# Reading a nanobody interface on a Leptospira DUF4065 protein, one substitution at a time

The target is a DUF4065 domain-containing protein from Leptospira; the sequence used here may be one domain of a longer protein.

Target sequence: MELNTQQSYFPYDKQKAIEAVSFFLEQVPEKKLAIITIVKLLYFSEREYLINNGEPLFGEELYSLPFGPVVSKTYDIIKSQEKLEKDVQLRKHFARVENFLILKKEFPISRLSRFELRHLKSIFEKFGHYTVAQLMDYCHDKDLTPEWKDPGNSRIPIYHGDLLRVWKVSNEDIKEIAALGDVYHEIEDFQNLSSVS

The binder is a nanobody, a single antibody domain that reaches its target mainly through three loops, CDR1, CDR2 and CDR3. Residues are numbered sequentially along each chain.

Starting binder: QVQLVESGGGLVQAGGSLRLSCAASGRTNSIKRNGWFRQAPGKERESVAAIGTLTGGTHYADSVKGRFTISRDNSKNTVYLQMNSLKPEDTAVYYCAATRSVIPRSAEEYDYWGQGTQVTVSS

Modelled complex:
Amino acid sequence: MELNTQQSYFPYDKQKAIEAVSFFLEQVPEKKLAIITIVKLLYFSEREYLINNGEPLFGEELYSLPFGPVVSKTYDIIKSQEKLEKDVQLRKHFARVENFLILKKEFPISRLSRFELRHLKSIFEKFGHYTVAQLMDYCHDKDLTPEWKDPGNSRIPIYHGDLLRVWKVSNEDIKEIAALGDVYHEIEDFQNLSSVS
Amino acid sequence: QVQLVESGGGLVQAGGSLRLSCAASGRTNSIKRNGWFRQAPGKERESVAAIGTLTGGTHYADSVKGRFTISRDNSKNTVYLQMNSLKPEDTAVYYCAATRSVIPRSAEEYDYWGQGTQVTVSS
Repeated sequence: MELNTQQSYFPYDKQKAIEAVSFFLEQVPEKKLAIITIVKLLYFSEREYLINNGEPLFGEELYSLPFGPVVSKTYDIIKSQEKLEKDVQLRKHFARVENFLILKKEFPISRLSRFELRHLKSIFEKFGHYTVAQLMDYCHDKDLTPEWKDPGNSRIPIYHGDLLRVWKVSNEDIKEIAALGDVYHEIEDFQNLSSVS
Repeated sequence: QVQLVESGGGLVQAGGSLRLSCAASGRTNSIKRNGWFRQAPGKERESVAAIGTLTGGTHYADSVKGRFTISRDNSKNTVYLQMNSLKPEDTAVYYCAATRSVIPRSAEEYDYWGQGTQVTVSS
């Protein structure tokens, strides 16, 4: 069995990620959050779920940026007015205004479980009241975000294996988590083959 | 629904060996980790050893490292605990357990339990 060396051990689950974005926006009266706040909430949701449960939440690709770590795939979607307007479902539910994302209509929850929603709520309770500056300070603190490496003018991938090691997950457990990732990819491949045939 | 049945317990003199078996039946394909726990009279249940079903990675309590070996026979859905160099302090009821969690943190995260088998190590 070959070790999974991908940046993310799990396939990206766009539907879950978008449901989480809607969930976070619903937590504030104005249904409006800075895009960087959303990206940080998603980052900590992914990190905490992985290091505590060894299971995927979004299957996100993680990067160290100068202003701290981010999820990259969902960030690319919600920061792009073009991508938001191109997708019929995204256009119906979300709008970007400058550096903010606004929830126009509640996005239905279908892929997130009750356990996953409780996790997202706990992340929002911890970080949702932080200003962008406070989030950046948190992300630069070596005790609170030890996985972040200063990339200068660039970005540095945060591999799931390295994240787990920094947070003291054993090598034996890391191997098991990576193997679970292979199972998720096999399931995805089987579903794709079934739909083609 | 998974059912676990332990066997192999008994009385042994210090320095001796025993091999415990745990046969699993039912919907076993969802199990991600098997574990052995033990509980001595008046003490809390403690983890002894665990094995992942995906890679076979093993985990041991410090008190048993080098003396106990957990293994799994996938074809028989059976988990074993080989216990060597037994000491009187190893005396306990040993429980086989199984979980759907990849990295369970405590006994509470184990979904299925056997009834237990007594191991007694005499001096």

The modelled site joins two stretches of the target. One runs through N52 and N53 at a helix end into the loop residue G54. The other is a helix carrying D173, K175, E176, I177, A179 and L180, so acidic groups sit beside greasy ones. In the starting pose, binder R33 formed a salt bridge with target D173, CDR2 lay along the helix around E176, and CDR3 reached towards N52 to G54.

Everything below, structures and outcomes alike, comes from computation; no effect described here has been measured in a laboratory.

## G52K

The first candidate carried G52K in CDR2. Predicted call: a large reduction in binding, so the starting design remained the running best. G52 had made only slight contact with the target's E176. Lysine put a long, positively charged chain near acidic residues, which sounds favorable, yet the model found no dependable placement for it. The contacts don't explain why.

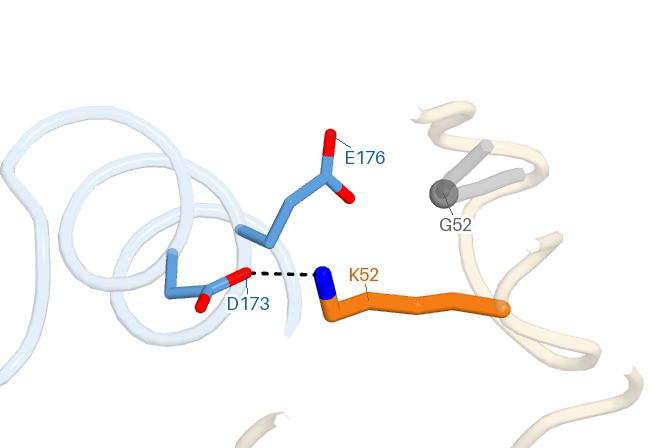
Close-up of G52K near target residues D173 and E176, with the old side chain in gray, the new one in orange and the target in blue. Only one of the repeated predictions is pictured each time, with dashes for its possible hydrogen bonds; the description keeps to bonds found in a majority of the models.

## G52Y

Given G52Y, the variant was expected to fall short of the running best in binding the target, and it was not carried forward. The same glycine now became a large aromatic residue. Again no reliable pose emerged. One plausible reason is size: glycine has no side chain, and tyrosine needs room.

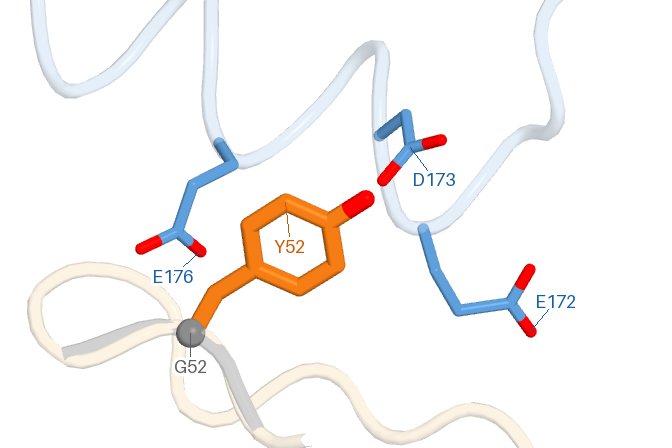
Close-up of G52Y laid onto the earlier design's pose, with target residues E172, D173 and E176.

## G52Y + V102I + I103V

This candidate combined G52Y with two CDR3 substitutions, V102I and I103V. Predicted binding worsened greatly, and the running best stayed as it was. Before the change, V102 packed against the target's E176 and I177, while I103 touched N53, G54 and D173. Both CDR3 substitutions kept a greasy, branched side chain and altered only its size, but the model lost confidence in the whole arrangement. With three changes together, the blame can't be divided.

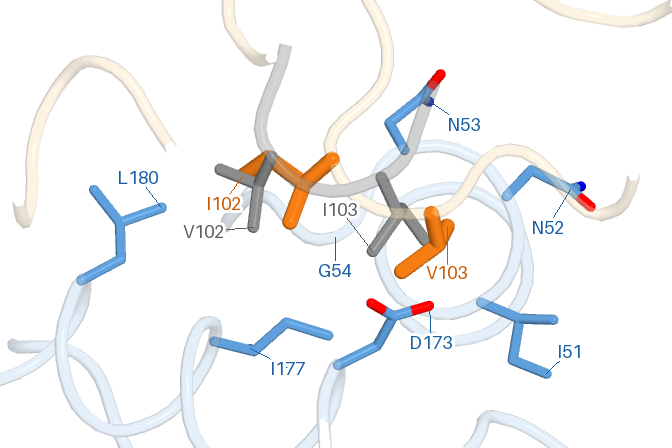
Close-up of V102I and I103V, with target residues I51, N52, N53, G54, D173, I177 and L180.

## R33Y + L54M + R105V

The combination of R33Y in CDR1, L54M in CDR2 and R105V in CDR3 yielded a binder predicted to grip the target far less firmly than the running best, which therefore stood. R33 had paired with the target's D173. L54 had packed on E176, A179 and L180, and its backbone had hydrogen-bonded to E176. R105 had used its side chain to hydrogen-bond to the backbone of N52. No trustworthy pose replaced these. Removing two positive charges beside an acidic site may have contributed, though the trial doesn't separate the three effects.

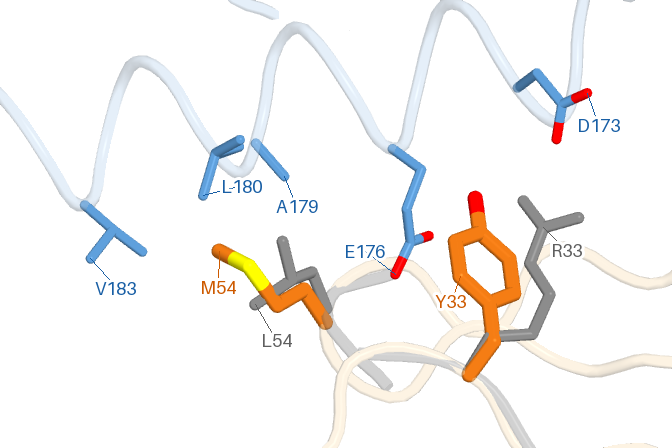
Close-up of R33Y and L54M laid onto the earlier design's pose, with target residues D173, E176, A179, L180 and V183.

## G56N + S101N

In terms of predicted binding, G56N in CDR2 plus S101N in CDR3 was an improvement over the running best, and both substitutions were carried forward. The modelled contacts changed little. Residue 56 still only grazed the target's E176, and residue 101 moved from a light touch on E55 to one on N53. That is too little to explain the gain or to say which asparagine mattered.

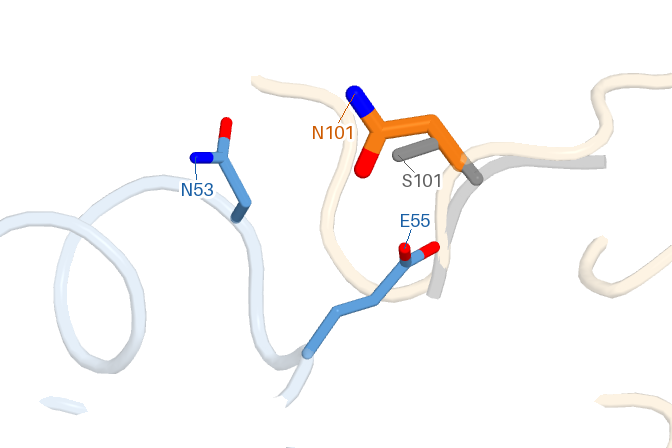
Close-up of S101N, with target residues N53 and E55.

## V102F + I103F

Next came a pair of phenylalanines in CDR3, V102F and I103F. Predicted call: binding falls sharply, leaving the running best unchanged. V102 had been packing on the target's E176, and I103 on N52, N53, G54, D173 and I177. Phenylalanine is greasy too, so loss of hydrophobic character is not the issue. The likelier problem is bulk, with two large rings where smaller side chains had fitted, but the pair was not tested separately.

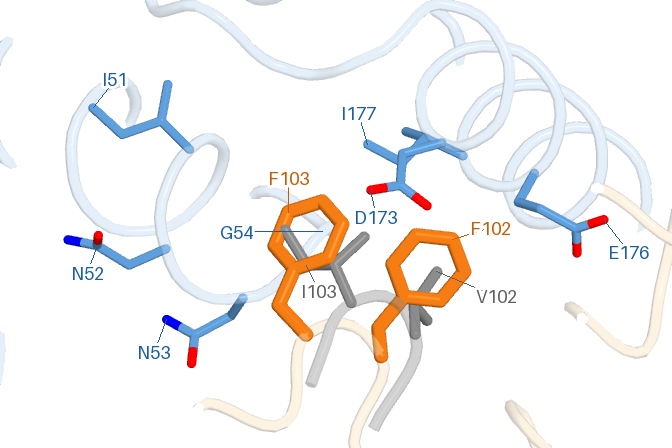
Close-up of V102F and I103F, with target residues I51, N52, N53, G54, D173, E176 and I177.

## R33L + L54W + I103Q

With R33L, L54W and I103Q together, the variant was expected to fall far short of the running best, and none of the three was kept. R33L removed the charge that had paired with the target's D173. L54W enlarged the side chain lying on E176, A179 and L180, and I103Q put a polar group where a greasy one had packed. Any of these could hurt, and with no confident model of the variant, the cause stays open.

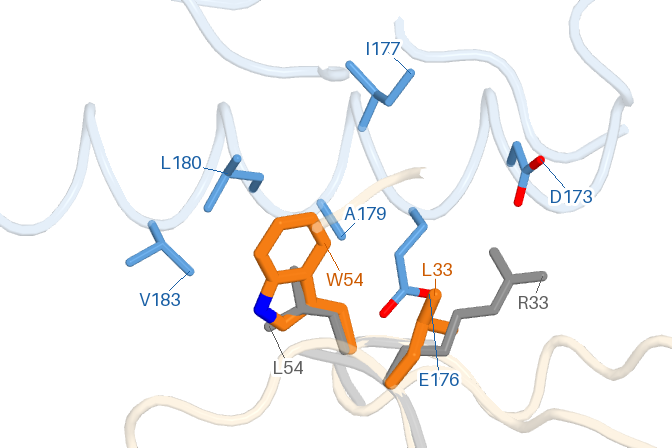
Close-up of R33L and L54W laid onto the earlier design's pose, with target residues D173, E176, I177, A179, L180 and V183.

## L54M

Predicted binding with L54M alone held level, so the running best kept its leucine. Methionine preserved every listed contact: packing on the target's E176, A179 and L180, and the backbone hydrogen bond to E176. Both side chains are uncharged, greasy and similar in size, which probably explains why the exchange was neutral.

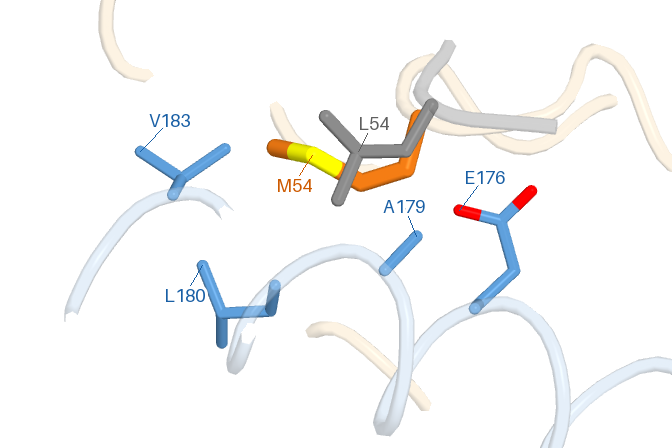
Close-up of L54M, with target residues E176, A179, L180 and V183.

## K32R

K32R, in CDR1, yielded a binder predicted to grip the target more firmly than the running best, and it was carried forward. Lysine and arginine are both positively charged, and each made only light contact with the target's E176 and L180. The gain is clearly tied to this one substitution, but the contacts don't reveal its source.

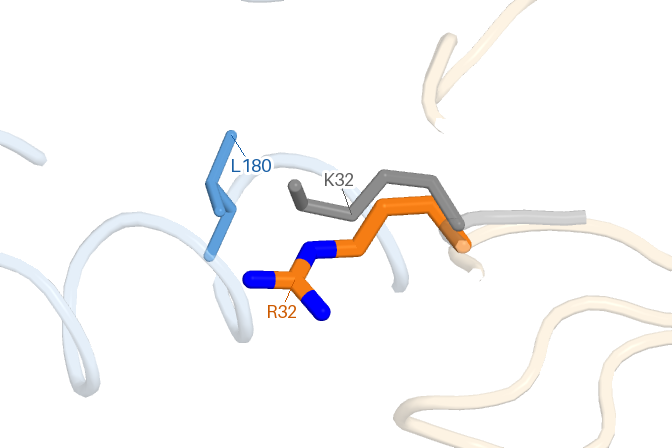
Close-up of K32R, with target residue L180.

## G52R + L54F + N56G

This candidate changed three CDR2 positions: G52R, L54F and N56G, the last restoring the original glycine. In predicted binding it was an improvement over the running best, and all three were carried forward. R52 packed on the target's E172 and E176 and formed a salt bridge with D173. F54 kept leucine's contacts and added V183, while G56 still just brushed E176.

Elsewhere, R32 now paired with E55, and N101 packed on N53 and hydrogen-bonded through its side chain to the backbone of N52. In exchange, H59 lost its hydrogen bond to D173 and T55 its packing on E176. Opposite charges offer a sensible reading of R52's role, but G52K shows that positive charge alone was not enough in the earlier design. The gain belongs to the trio.

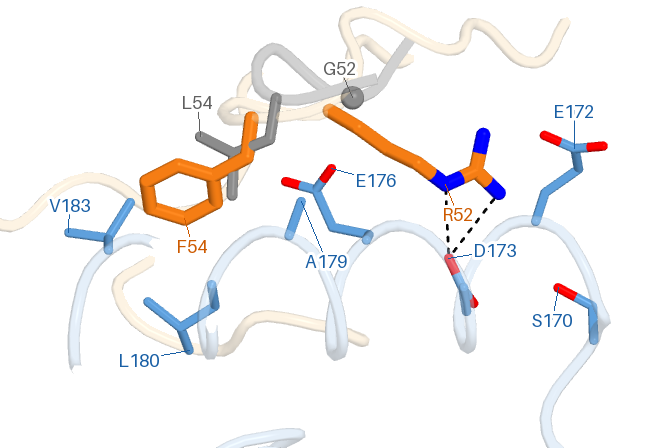
Close-up of G52R and L54F, with target residues S170, E172, D173, E176, A179, L180 and V183.

## I103E

I103E was examined by itself. Predicted call: a severe loss of binding, with the running best retained. The isoleucine had packed on the target's N52, N53, G54, D173 and I177. Glutamate brought a negative charge close to the negative D173 and gave up a greasy surface, a likely reason that no convincing pose was found.

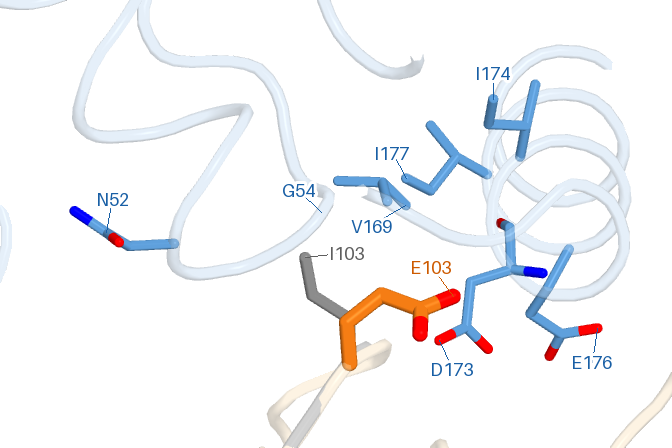
Close-up of I103E laid onto the earlier design's pose, with target residues N52, G54, V169, D173, I174, E176 and I177.

## I103L

Given I103L, the variant was expected to fall short of the running best, so isoleucine stayed. Leucine still packed on the target's N53, G54, D173 and I177 but lost N52. Nearby, N101 lost both its hydrogen bond to the N52 backbone and its packing on N53. Leucine is just as greasy as isoleucine but shaped differently, so shape probably matters here.

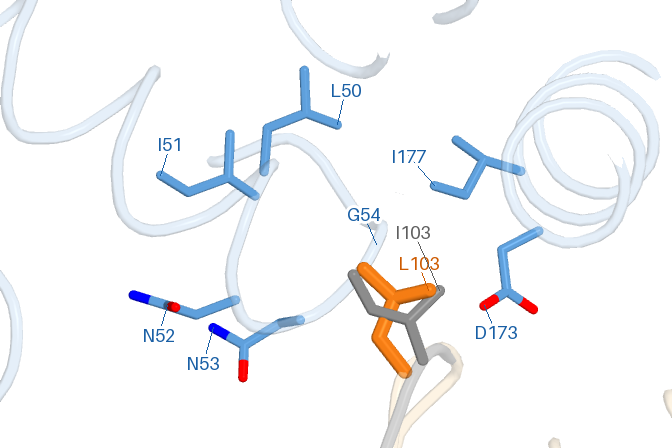
Close-up of I103L, with target residues L50, I51, N52, N53, G54, D173 and I177.

## R52W + I103V

Predicted binding worsened greatly with R52W plus I103V, and neither was kept. W52 packed only on the target's E176, without the salt bridge to D173 or the contact with E172. V103 kept most of isoleucine's contacts but lost N52. The backbone hydrogen bonds from T53 and F54 to E176 also disappeared, while H59 gained one to E172. Losing R52's charge is a reasonable suspect, though the pair leaves it unproven.

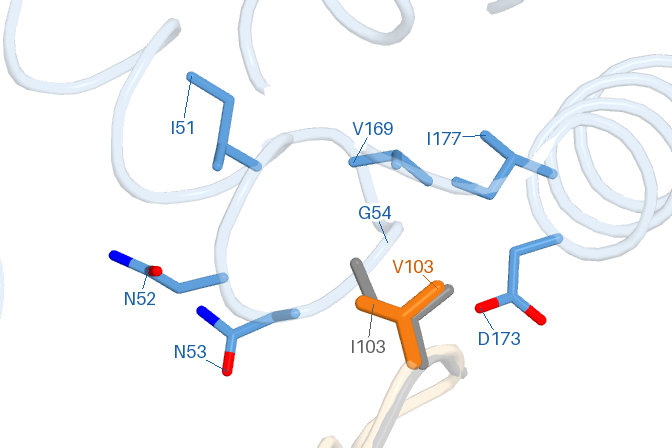
Close-up of I103V, with target residues I51, N52, N53, G54, V169, D173 and I177.

## R32H + T55Y

R32H in CDR1 with T55Y in CDR2 yielded a binder predicted to hold the target much less firmly than the running best, which stayed in place. R32 had formed a salt bridge with the target's E55. T55 had packed on K175 and hydrogen-bonded to E176 through both backbone and side chain. Tyrosine is much larger than threonine, and histidine is a weaker match for arginine's charge. Either might matter, but no reliable pose shows which.

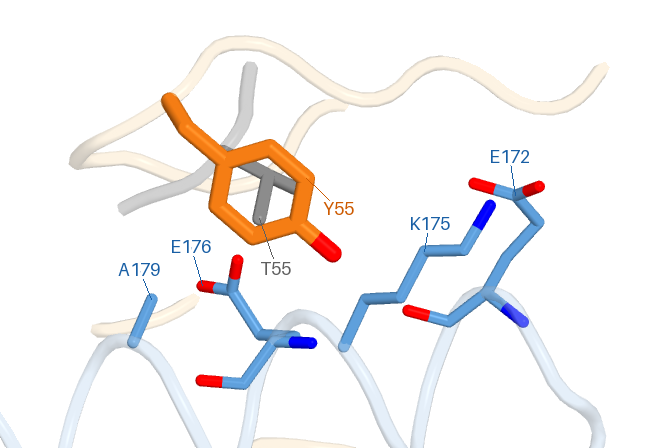
Close-up of T55Y laid onto the earlier design's pose, with target residues E172, K175, E176 and A179.

## F54N + G56S + I103V

In terms of predicted binding, F54N, G56S and I103V together were a large step backward from the running best, and all were dropped. The binder shifted on the target. N54 and S56 had no steady contact, whereas F54 had packed on E176, A179, L180 and V183. V103 made a backbone hydrogen bond with N52, and R52 now paired with E176, but these did not compensate. Swapping a greasy ring for a small polar group probably weakened the hold on the helix, with the other two changes as possible accomplices.

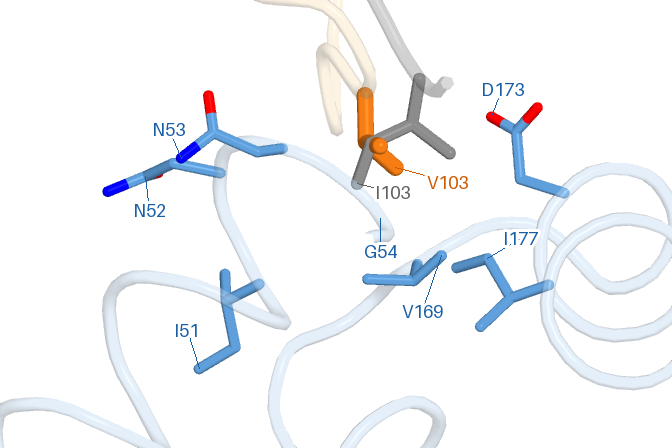
Close-up of I103V, with target residues I51, N52, N53, G54, V169, D173 and I177.

## V102Q

The V102Q candidate changed one CDR3 residue. Predicted call: binding drops steeply, and valine stays. Glutamine kept the backbone hydrogen bond with the target's N53 and the packing on G54. It lost E55, touched L180 and gained a side-chain hydrogen bond to the backbone of E176, while F54 lost its contact with A179. On contacts alone, this looks like a fair trade, so they don't explain the size of the drop.

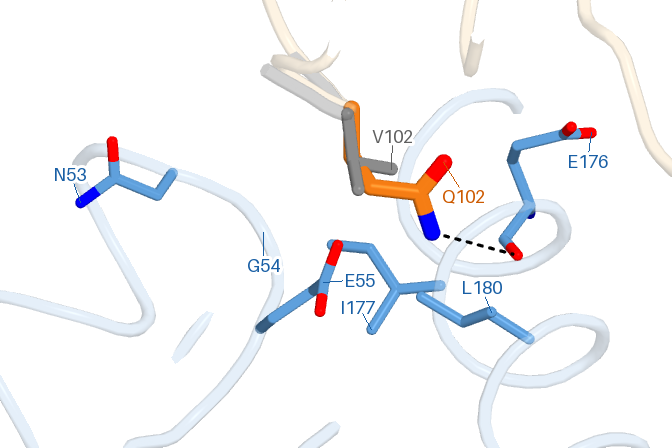
Close-up of V102Q, with target residues N53, G54, E55, E176, I177 and L180.

## The overall best

The best design came from the G52R + L54F + N56G trial. Relative to the start it carries K32R, G52R, L54F and S101N, and it is predicted to bind far better.

Final binder: QVQLVESGGGLVQAGGSLRLSCAASGRTNSIRRNGWFRQAPGKERESVAAIRTFTGGTHYADSVKGRFTISRDNSKNTVYLQMNSLKPEDTAVYYCAATRNVIPRSAEEYDYWGQGTQVTVSS

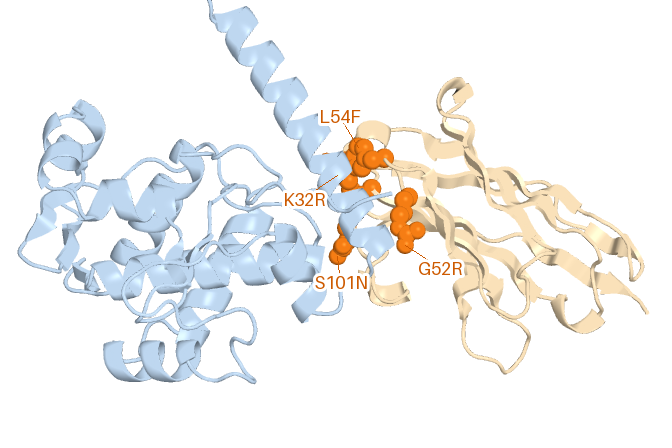
The whole final complex, with the target in pale blue, the binder in pale orange and the side chains that differ from the start as orange spheres.

## What this target wants from a binder

The predictions favor positive charge opposite the target's acidic residues, in the right form. Arginine at 32 beat lysine in a direct test. At 33, arginine pairs with D173, and both candidates that replaced it did badly, though always alongside other changes. At 52, arginine appeared in a winning trio, while lysine and tyrosine failed alone in the earlier design.

Position 54 wants a greasy side chain to lie on A179 and L180. Leucine and methionine were equivalent, and phenylalanine came with a gain. Asparagine and tryptophan appeared only in losing combinations, so avoid them with some caution. Threonine at 55 is worth keeping for its bonds to E176, although its one replacement was tested in a pair.

In CDR3, keep valine at 102 and isoleucine at 103. Glutamine at 102 failed alone, as did glutamate and leucine at 103, and every combination altering either residue also lost. Asparagine at 101 accompanied a gain and later contacted N52 and N53, but it was never isolated. R105 bonds near N52, and its only replacement came in a losing trio.

Above all, the predictions advise against negative charge at 103, against extra bulk in CDR3, and against judging a substitution by its contacts alone.